# Substitutions in an antibody Fv against an XRE family regulator

The target, an XRE family transcriptional regulator from Eubacteriales: MGRRINEKNAKKHKVNICGEWIKYVRTGHYDKYHPKISQDTLIARLQTRGLMMKRSSLSRIETGCRALTDLEVVYFAEALRVPVTFLYEGTNKQMPKTEDLSSMVAERDEKELE

The starting antibody Fv: VH: EVQLVESGGGLVKPGGSLKLSCTASGFTKPPPVMSWVRQTPEKRLEWVAFINIILGNKYYPDTVKGRFTISRDNAENTLYLQMSSLKSEDTAIYYCARQVGPLLDYWGLGTTLTVSS VL: DIQMTQSPSSLSASLGGRVTITCKASQDIYKELAWYQHKPGKGPRLLIHYASRLRPGIPSRFSGSGSGRDYSFSISNLEPEDVATYYCLQYDEYFSFGAGTKLELK

Predicted starting complex, target first:
């Protein structure tokens, strides 16, 4: 009730887990064979494969503010030339578990209490 | 026997309109992504549009955006390209093609559009 | 915009011979490159994708190679049916076609 009335105080939360790893690969951190590319370049690769994506939508995906579908994750993995599993695992080299998602919520709650 | 057959080409004056059709047959399932590609009189190939019905999106390069509209009748296995505000540089042989990921793996025979006074 | 420079624009070769066509991209395209055969009155025929992978049913006398910006396509044991125009296509960012290579027999 009060959260929607107090939109300025709304908790920040992430609605995807792949977005940070999409950004990680796009900004050249994956390996030496995956140099940094612009968001426009990633969009061009996605569109060549049949996924139309606005730049604002990509920005929100990378910050975790826009949900990703499982279909979209496949397009991102192909455009970035990484395994789908990396977009979930990242540098942790393990698939996330539900307890890892709870830690993300707990981190948000901590920041908001400050 | 996979077949893509284009039709609807012809002679049109500048500023005119024309609608191309492409009928697909021999596929076990309708391809979800289809494209139009054209060959200019100089023999250069140019990508014109795609439609992805699974994702519900379309794409056009700037050269035709706002003038061309791709559409698809999935029940009839027919792809359309509605062209308007035609210019002489739109003169070409127009092919439809099946797109699998980024690959244009089957092409039709082509239909010729000539835009001339 | 990725520019594709295809060479040569035309060539002439003898039956049973070998020809090589090249495409150079203006930037790395990560092997996202296809080769097409185009004959008058027909649509282009996909021969090779991912720089070197033959499409099923394409004779092994067609081959492709390359990486980065530099790609090549070869036909060995030339046959009369190989008379055509050949195109490369990059499919990394949008589509960019090479200008084509017209192959004729001597």
């Amino acid at each position: 009730m009060g959260r929607r009335i107090n939109e300025k105080n709304a908790k920040k939360h992430k609605v995807n887990i792949c977005g940070e790893w999409i950004k990680y690969v796009r900004t050249g951190h994956y390996d030496k064979y995956h140099p940094k590319i612009s968001q426009d370049t990633l969009i061009a690769r996605l569109q060549t494969r049949g996924l139309m994506m606005k730049r604002s939508s990509l920005s929100r995906i990378e910050t975790g503010c826009r949900a990703l579908t499982d279909l979209e994750v496949v397009y991102f993995a192909e455009a970035l030339r990484v395994p789908v599993t990396f977009l979930y695992e990242g540098t942790n080299k393990q698939m996330p578990k539900t307890e890892d998602l709870s830690s993300m919520v707990a981190e948000r709650d901590e920041k908001e209490l400050e | 026997e996979v077949q893509l057959v284009e039709s609807g080409g012809g002679l049109v004056k500048p500023g005119g309109s024309l609608k191309l059709s492409c009928t697909a047959s021999g596929f076990t399932k309708p391809p979800p992504v289809m494209s139009w590609v054209r060959q200019t009189p100089e023999k250069r190939l140019e990508w014109v549009a795609f439609i992805n019905i699974i994702l519900g999106n379309k794409y056009y390069p700037d050269t035709v955006k706002g003038r061309f509209t791709i559409s698809r009748d999935n029940a009839e296995n027919t792809l359309y390209l509605q062209m308007s505000s035609l210019k002489s540089e739109d003169t070409a042989i127009y092919y439809c093609a099946r797109q699998v990921g980024p690959l244009l793996d089957y092409w039709g025979l082509g239909t010729t559009l000539t835009v001339s006074s | 915009d990725i520019q594709m420079t295809q060479s040569p624009s035309s060539l002439s070769a003898s039956l049973g011979g070998r020809v090589t066509i090249t495409c150079k991209a203006s930037q790395d395209i990560y092997k996202e490159l296809a080769w097409y055969q185009h004959k008058p009155g027909k649509g282009p025929r996909l021969l090779i994708h991912y720089a070197s992978r033959l499409r099923p049913g394409i004779p092994s006398r067609f081959s492709g190679s390359g990486s980065g910006r530099d790609y090549s396509f070869s036909i060995s044991n030339l046959e009369p049916e190989d008379v055509a125009t050949y195109y490369c296509l990059q499919y990394d960012e949008y589509f960019s076609f090479g200008a084509g290579t017209k192959l004729e027999l001597k």

The site centered on the target's helical stretch from T41 to R49 and the following loop, G50 to M52. The heavy chain covered that loop and nearby L71 and Y75, the light chain faced R45, R49 and R81, and both met at Q47 and T48. Binder residues carry H: (heavy) or L: (light), target residues have no prefix, and numbering is sequential along each chain.

Every structure and binding effect here was computed, not measured. Each variant was built on and compared with the working design, the best one up to that point.

## L:Y91->F

As far as predicted binding went, L:Y91->F was neutral. Both rings only grazed T48 and R49, so the hydroxyl on this CDR-L3 residue seemed to contribute little. The tyrosine stayed.

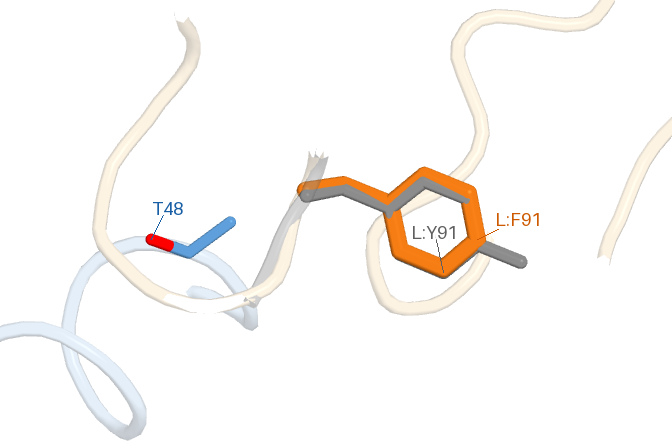
L:Y91->F near T48, with the old side chain gray, the new one orange and target residues blue. Each close-up shows one of several predicted models, with close polar atoms joined by dashes; a bond that most other predictions lack is treated as absent in the text.

## L:Y30->G

L:Y30->G yielded a looser predicted binder. The CDR-L1 tyrosine had rested against R81, which glycine hardly reached. L:I29 gained a backbone hydrogen bond to R81, while L:D92 lost one to R49. The new bond apparently could not make up for those losses.

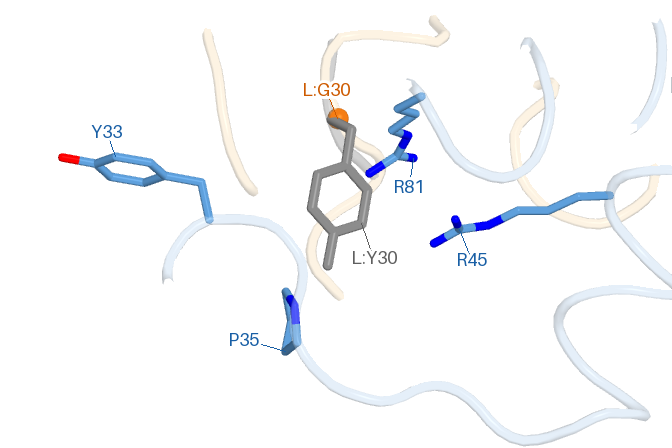
L:Y30->G with Y33, P35, R45 and R81.

## H:G101->L

H:G101->L underperformed the working design in the predictions. Glycine in CDR-H3 had only skimmed T48 and R49, whereas leucine packed against R49 and G50. The light chain gained salt bridges, but H:F50 left Q47 and G50, and H:N52 lost its hydrogen bond to Y75. The added bulk probably displaced CDR-H2.

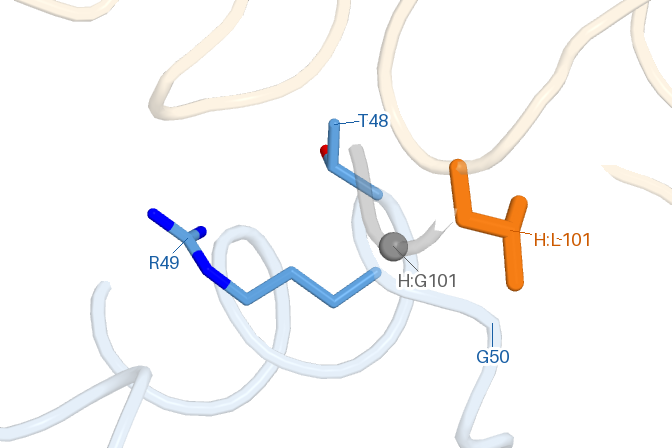
H:G101->L with T48, R49 and G50.

## L:E93->R

The computed effect of L:E93->R was favorable for binding, and it was carried forward. Glutamate in CDR-L3 had lain against T41 and A44. Arginine kept the A44 contact, and L:E32 gained packing on R81. The contacts did not readily explain the improvement, since the new positive charge sat close to R45.

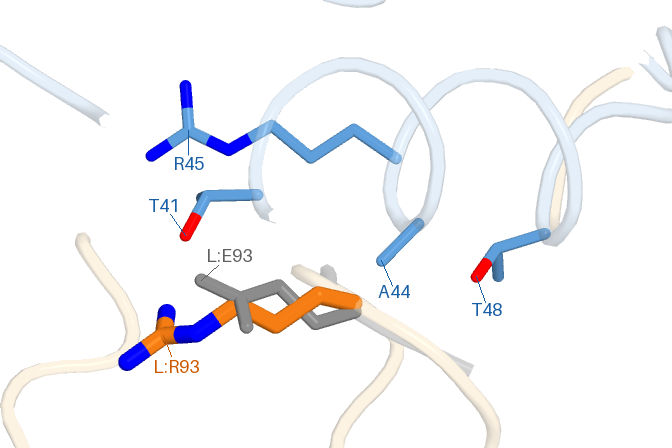
L:E93->R with T41, A44, R45 and T48.

## H:Y59->W + H:P102->L

Introducing H:Y59->W + H:P102->L sharply lowered predicted binding. The CDR-H2 tyrosine had contacted Q47 and M52, and the CDR-H3 proline R49. The variant could not be placed reliably on the target, so no new contacts could be read. Either larger side chain, or the loss of proline's rigidity, might have been responsible.

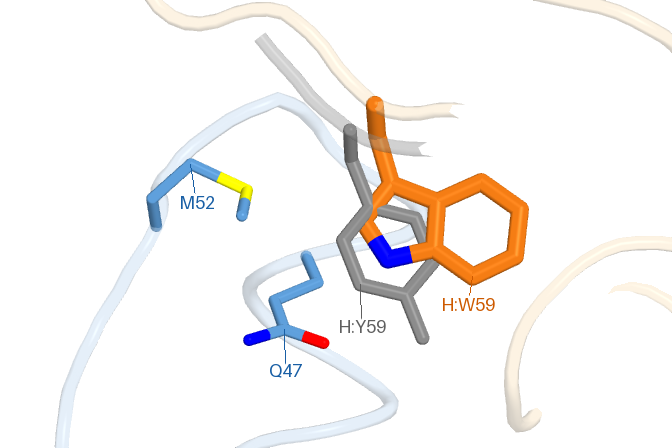
H:Y59->W with Q47 and M52.

## H:I54->L + H:Y59->N

For predicted binding, H:I54->L + H:Y59->N was beneficial, and both substitutions entered the working design. In CDR-H2, leucine settled against L71, which isoleucine had scarcely reached. Asparagine preserved the tyrosine's packing on Q47 and M52 and added a hydrogen bond to Q47, though the light chain shed some contacts. Better hydrophobic fit and amide pairing were both plausible causes, but neither was tested alone.

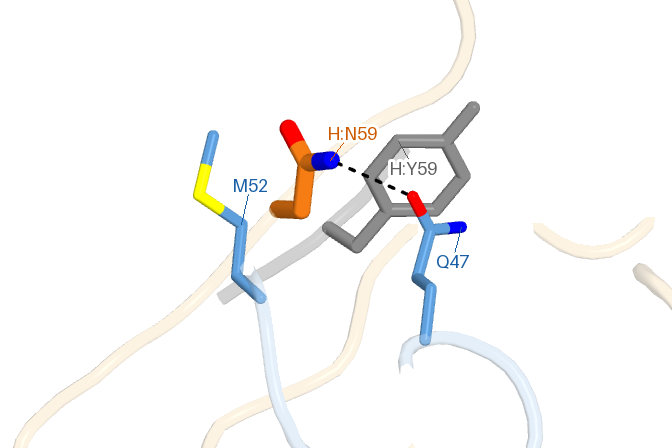
H:Y59->N with Q47 and M52.

## L:R93->Q + L:Y94->I

L:R93->Q + L:Y94->I gave a weaker binder in the model and was dropped. Glutamine kept A44 but lost arginine's packing on R45. Isoleucine retained the Q47 contact and the backbone hydrogen bond to T48 but left A44, and H:N59 lost Q47. Thinner coverage of the helix may have outweighed the relief of charge repulsion.

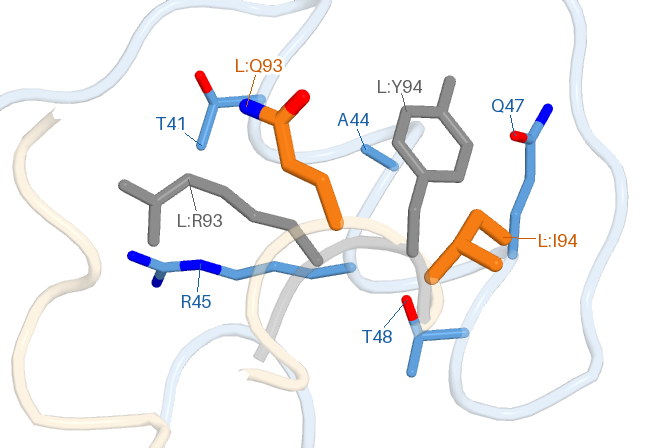
L:R93->Q + L:Y94->I with T41, A44, R45, Q47 and T48.

## H:Q99->R

H:Q99->R ranked below the working design in predicted binding. The CDR-H3 glutamine had hydrogen-bonded to the T48 backbone. Arginine kept that bond, added one to the Q47 backbone and packed on T48, so the contacts did not explain the decline. One possibility was the cost of burying a charge.

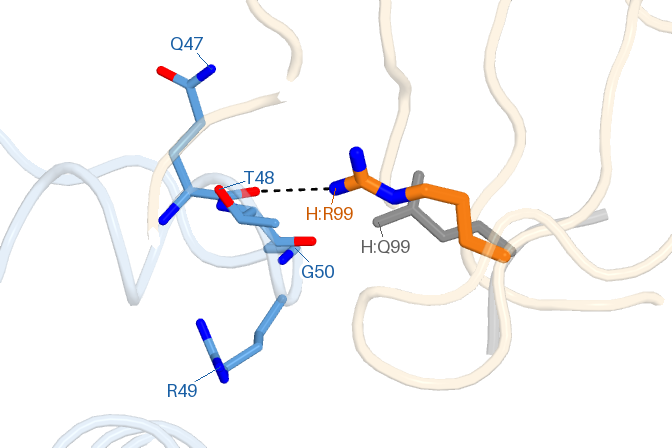
H:Q99->R with Q47, T48, R49 and G50.

## L:Y91->L

The modelled effect of L:Y91->L on binding was neutral, and it was not retained. Leucine, like tyrosine, only brushed T48 and R49, while H:N57 gained a hydrogen bond to the M52 backbone. An aromatic ring appeared unnecessary here.

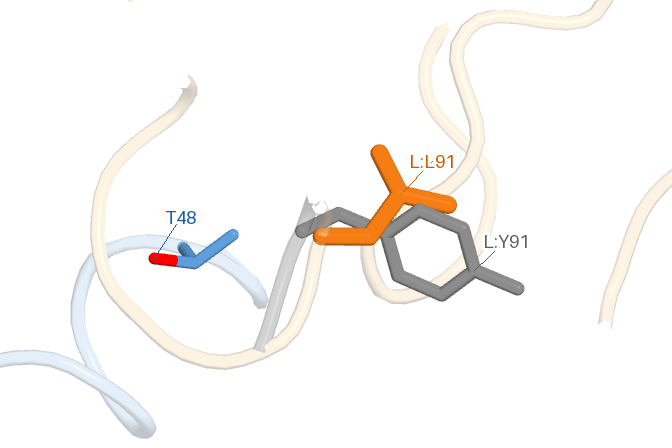
L:Y91->L near T48.

## L:D92->Q

Introducing L:D92->Q raised predicted binding, and this variant became the working design. Aspartate in CDR-L3 had formed salt bridges with R45 and R81 and a backbone hydrogen bond to R49. Glutamine instead hydrogen-bonded to R45 and the T41 backbone and packed along R45. Elsewhere, H:F50, H:N57 and L:Y30 gained contacts, while H:L55 lost L71 and H:N59 lost Q47. Exposed salt bridges often earn little in water, and the longer amide may simply have fitted the helix better.

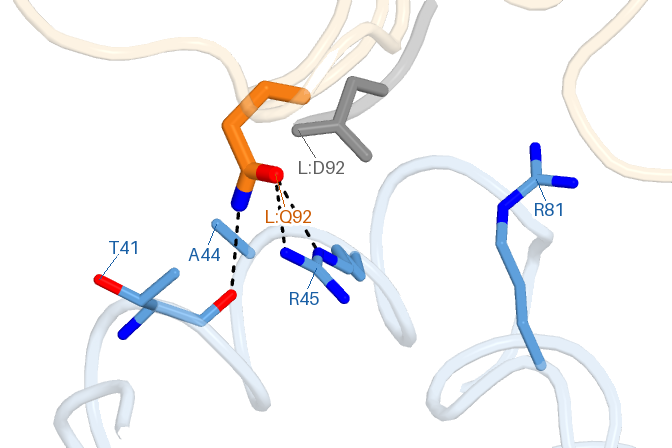
L:D92->Q with T41, A44, R45 and R81.

## L:Q92->E + L:Y94->E

In terms of computed binding, L:Q92->E + L:Y94->E made little difference, and the working design stood. L:E92 kept the packing on R45 and formed a salt bridge with it, but lost the T41 bond. L:E94 gave up tyrosine's hold on Q47 and its backbone bond to T48. New hydrogen bonds from the L:Y91 backbone to T48 and from L:R93 to T41 may have compensated.

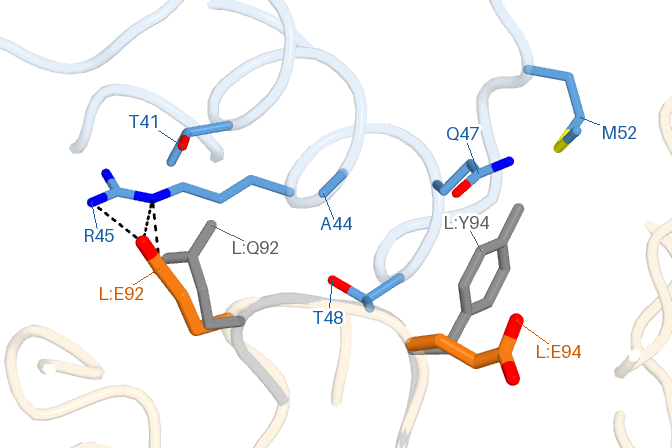
L:Q92->E + L:Y94->E with T41, A44, R45, Q47, T48 and M52.

## H:G101->F

H:G101->F produced a binder predicted to hold less tightly. Phenylalanine reached R49, V74, Y75 and E78, well beyond glycine's range, but H:F50 left T48 and L:Y94 lost its hydrogen bonds to Q47 and T48. As with leucine, filling this space seemed to disturb established contacts.

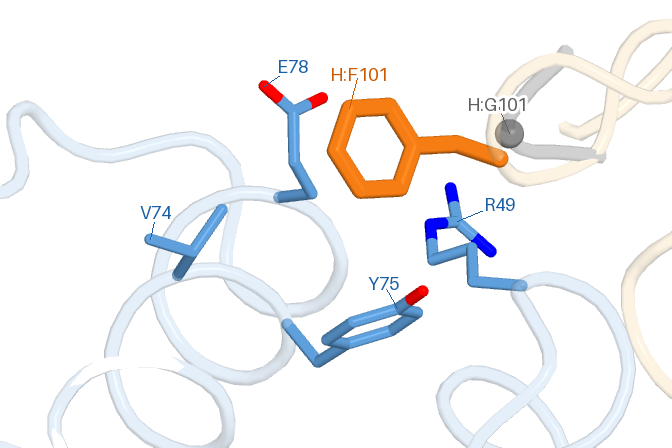
H:G101->F with R49, V74, Y75 and E78.

## H:L55->I

H:L55->I fell short of the working design in computed binding. Both CDR-H2 side chains touched Y75, but isoleucine exchanged L51 for L71. Branching closer to the backbone probably suited this hydrophobic patch less well, despite the unchanged size.

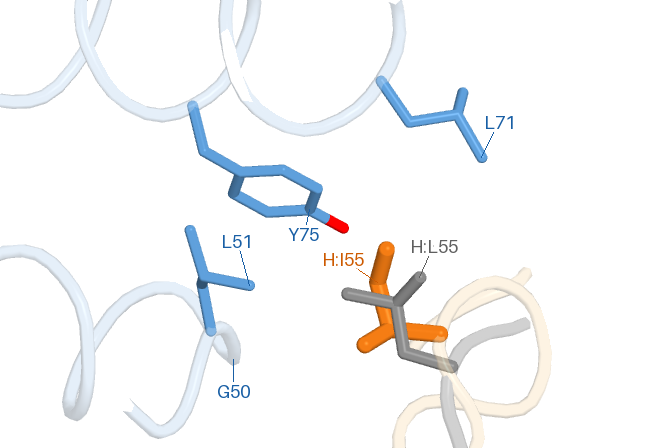
H:L55->I with G50, L51, L71 and Y75.

## H:N52->G + L:Y91->R

The predicted effect of H:N52->G + L:Y91->R was strongly unfavorable for binding. The CDR-H2 asparagine had hydrogen-bonded to Y75 and the G50 backbone, whereas glycine made no lasting contact. Arginine replaced a marginal tyrosine contact with a positive charge near R81. Lost bonds and repulsion could each have hurt, and their shares could not be separated.

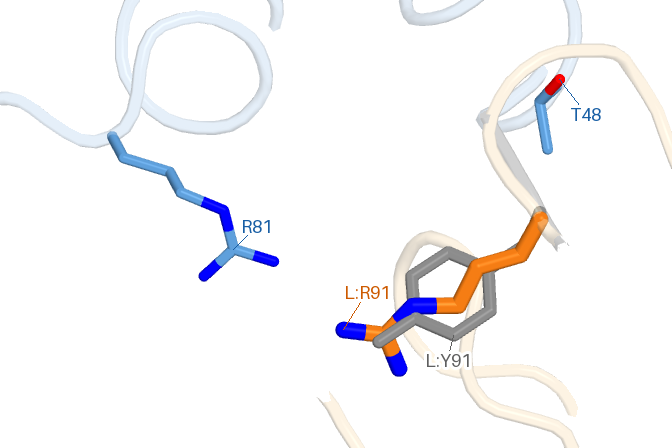
L:Y91->R with T48 and R81.

## L:Y30->E

Introducing L:Y30->E greatly reduced predicted binding. By now the tyrosine lay across P35, I37 and T41. Glutamate abandoned that surface for a salt bridge with R45, and L:Q92 lost its contacts with R45 and T41. The acid apparently competed with its neighbor while failing to replace the ring's packing.

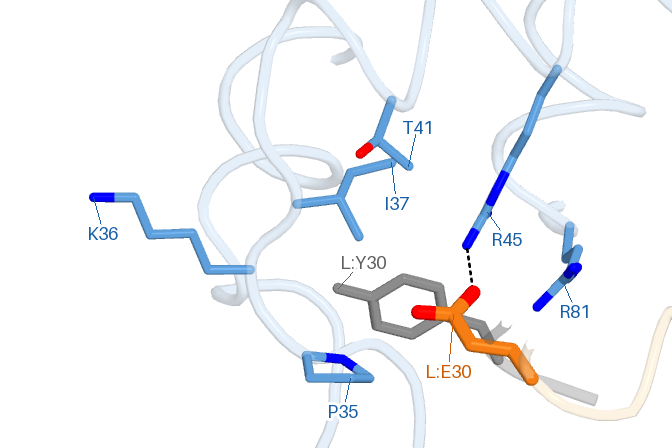
L:Y30->E with P35, I37, T41, R45 and R81.

## L:Y91->F + L:R93->S

For modelled binding, L:Y91->F + L:R93->S was highly detrimental. Phenylalanine remained peripheral, and serine hardly reached A44, where arginine had packed. The binder shifted on the target, gaining some contacts but losing those of H:F50 with T48, H:N57 with G50 and L:Y30 with I37. L:Y91->F alone had been neutral in the starting design, which cast suspicion on the serine without proving it responsible.

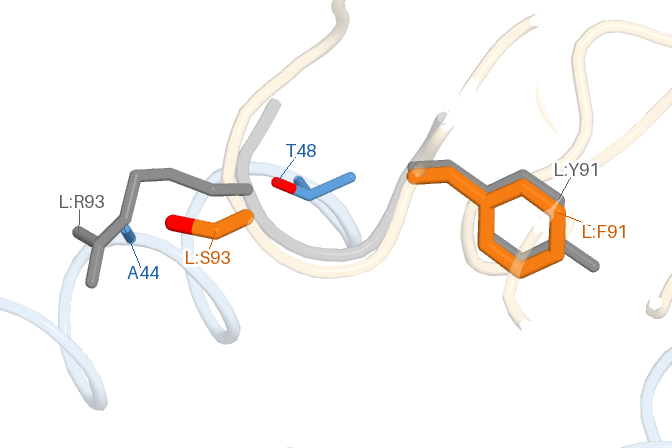
L:Y91->F + L:R93->S with A44 and T48, the old binder laid onto the new pose.

## The final design

The best design overall combined H:I54->L + H:Y59->N + L:D92->Q + L:E93->R. It was predicted to bind far better than the start, with a confidently modelled interface.

Its sequences: VH: EVQLVESGGGLVKPGGSLKLSCTASGFTKPPPVMSWVRQTPEKRLEWVAFINILLGNKNYPDTVKGRFTISRDNAENTLYLQMSSLKSEDTAIYYCARQVGPLLDYWGLGTTLTVSS VL: DIQMTQSPSSLSASLGGRVTITCKASQDIYKELAWYQHKPGKGPRLLIHYASRLRPGIPSRFSGSGSGRDYSFSISNLEPEDVATYYCLQYQRYFSFGAGTKLELK

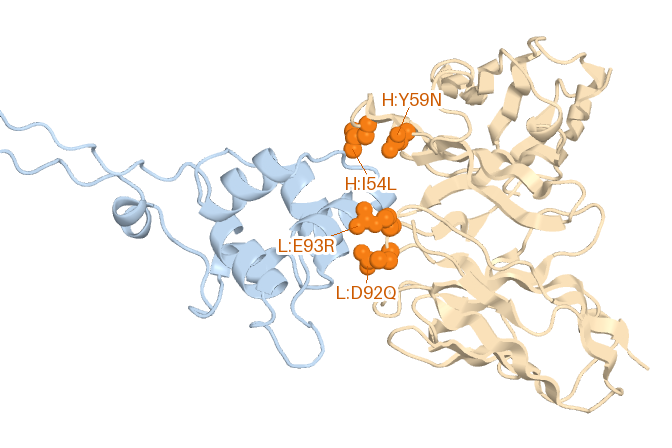
The final complex, with the target pale blue, the binder pale orange and side chains that differ from the start as orange spheres.

## What this target wants from a binder

On the heavy chain, the predictions favored hydrophobic packing framed by neutral hydrogen bonds. H:L55 lay against L51 and Y75, H:L54 against L71, and H:F50 across Q47, T48 and G50. The amides of H:N52, H:N57 and H:Q99 bonded to the backbone at G50 or T48. H:N59 touched M52, though its support, like that for H:L54, came only from their joint substitution.

On the light chain, they favored an aromatic ring at L:30 over P35, I37 and T41, glutamine at L:92 beside R45, and arginine at L:93 against A44. L:E32 paired with R49 and R81, and L:F95 covered T48, but neither was varied. L:Y94 held Q47 and T48 yet was replaceable in one paired variant, and L:91 tolerated phenylalanine or leucine.

The predictions argued against bulk at H:101, isoleucine at H:55, arginine at H:99, and glycine or glutamate at L:30. Extra contacts and complementary charges were unreliable guides near this arginine-rich surface, especially when they came at the expense of neighboring interactions.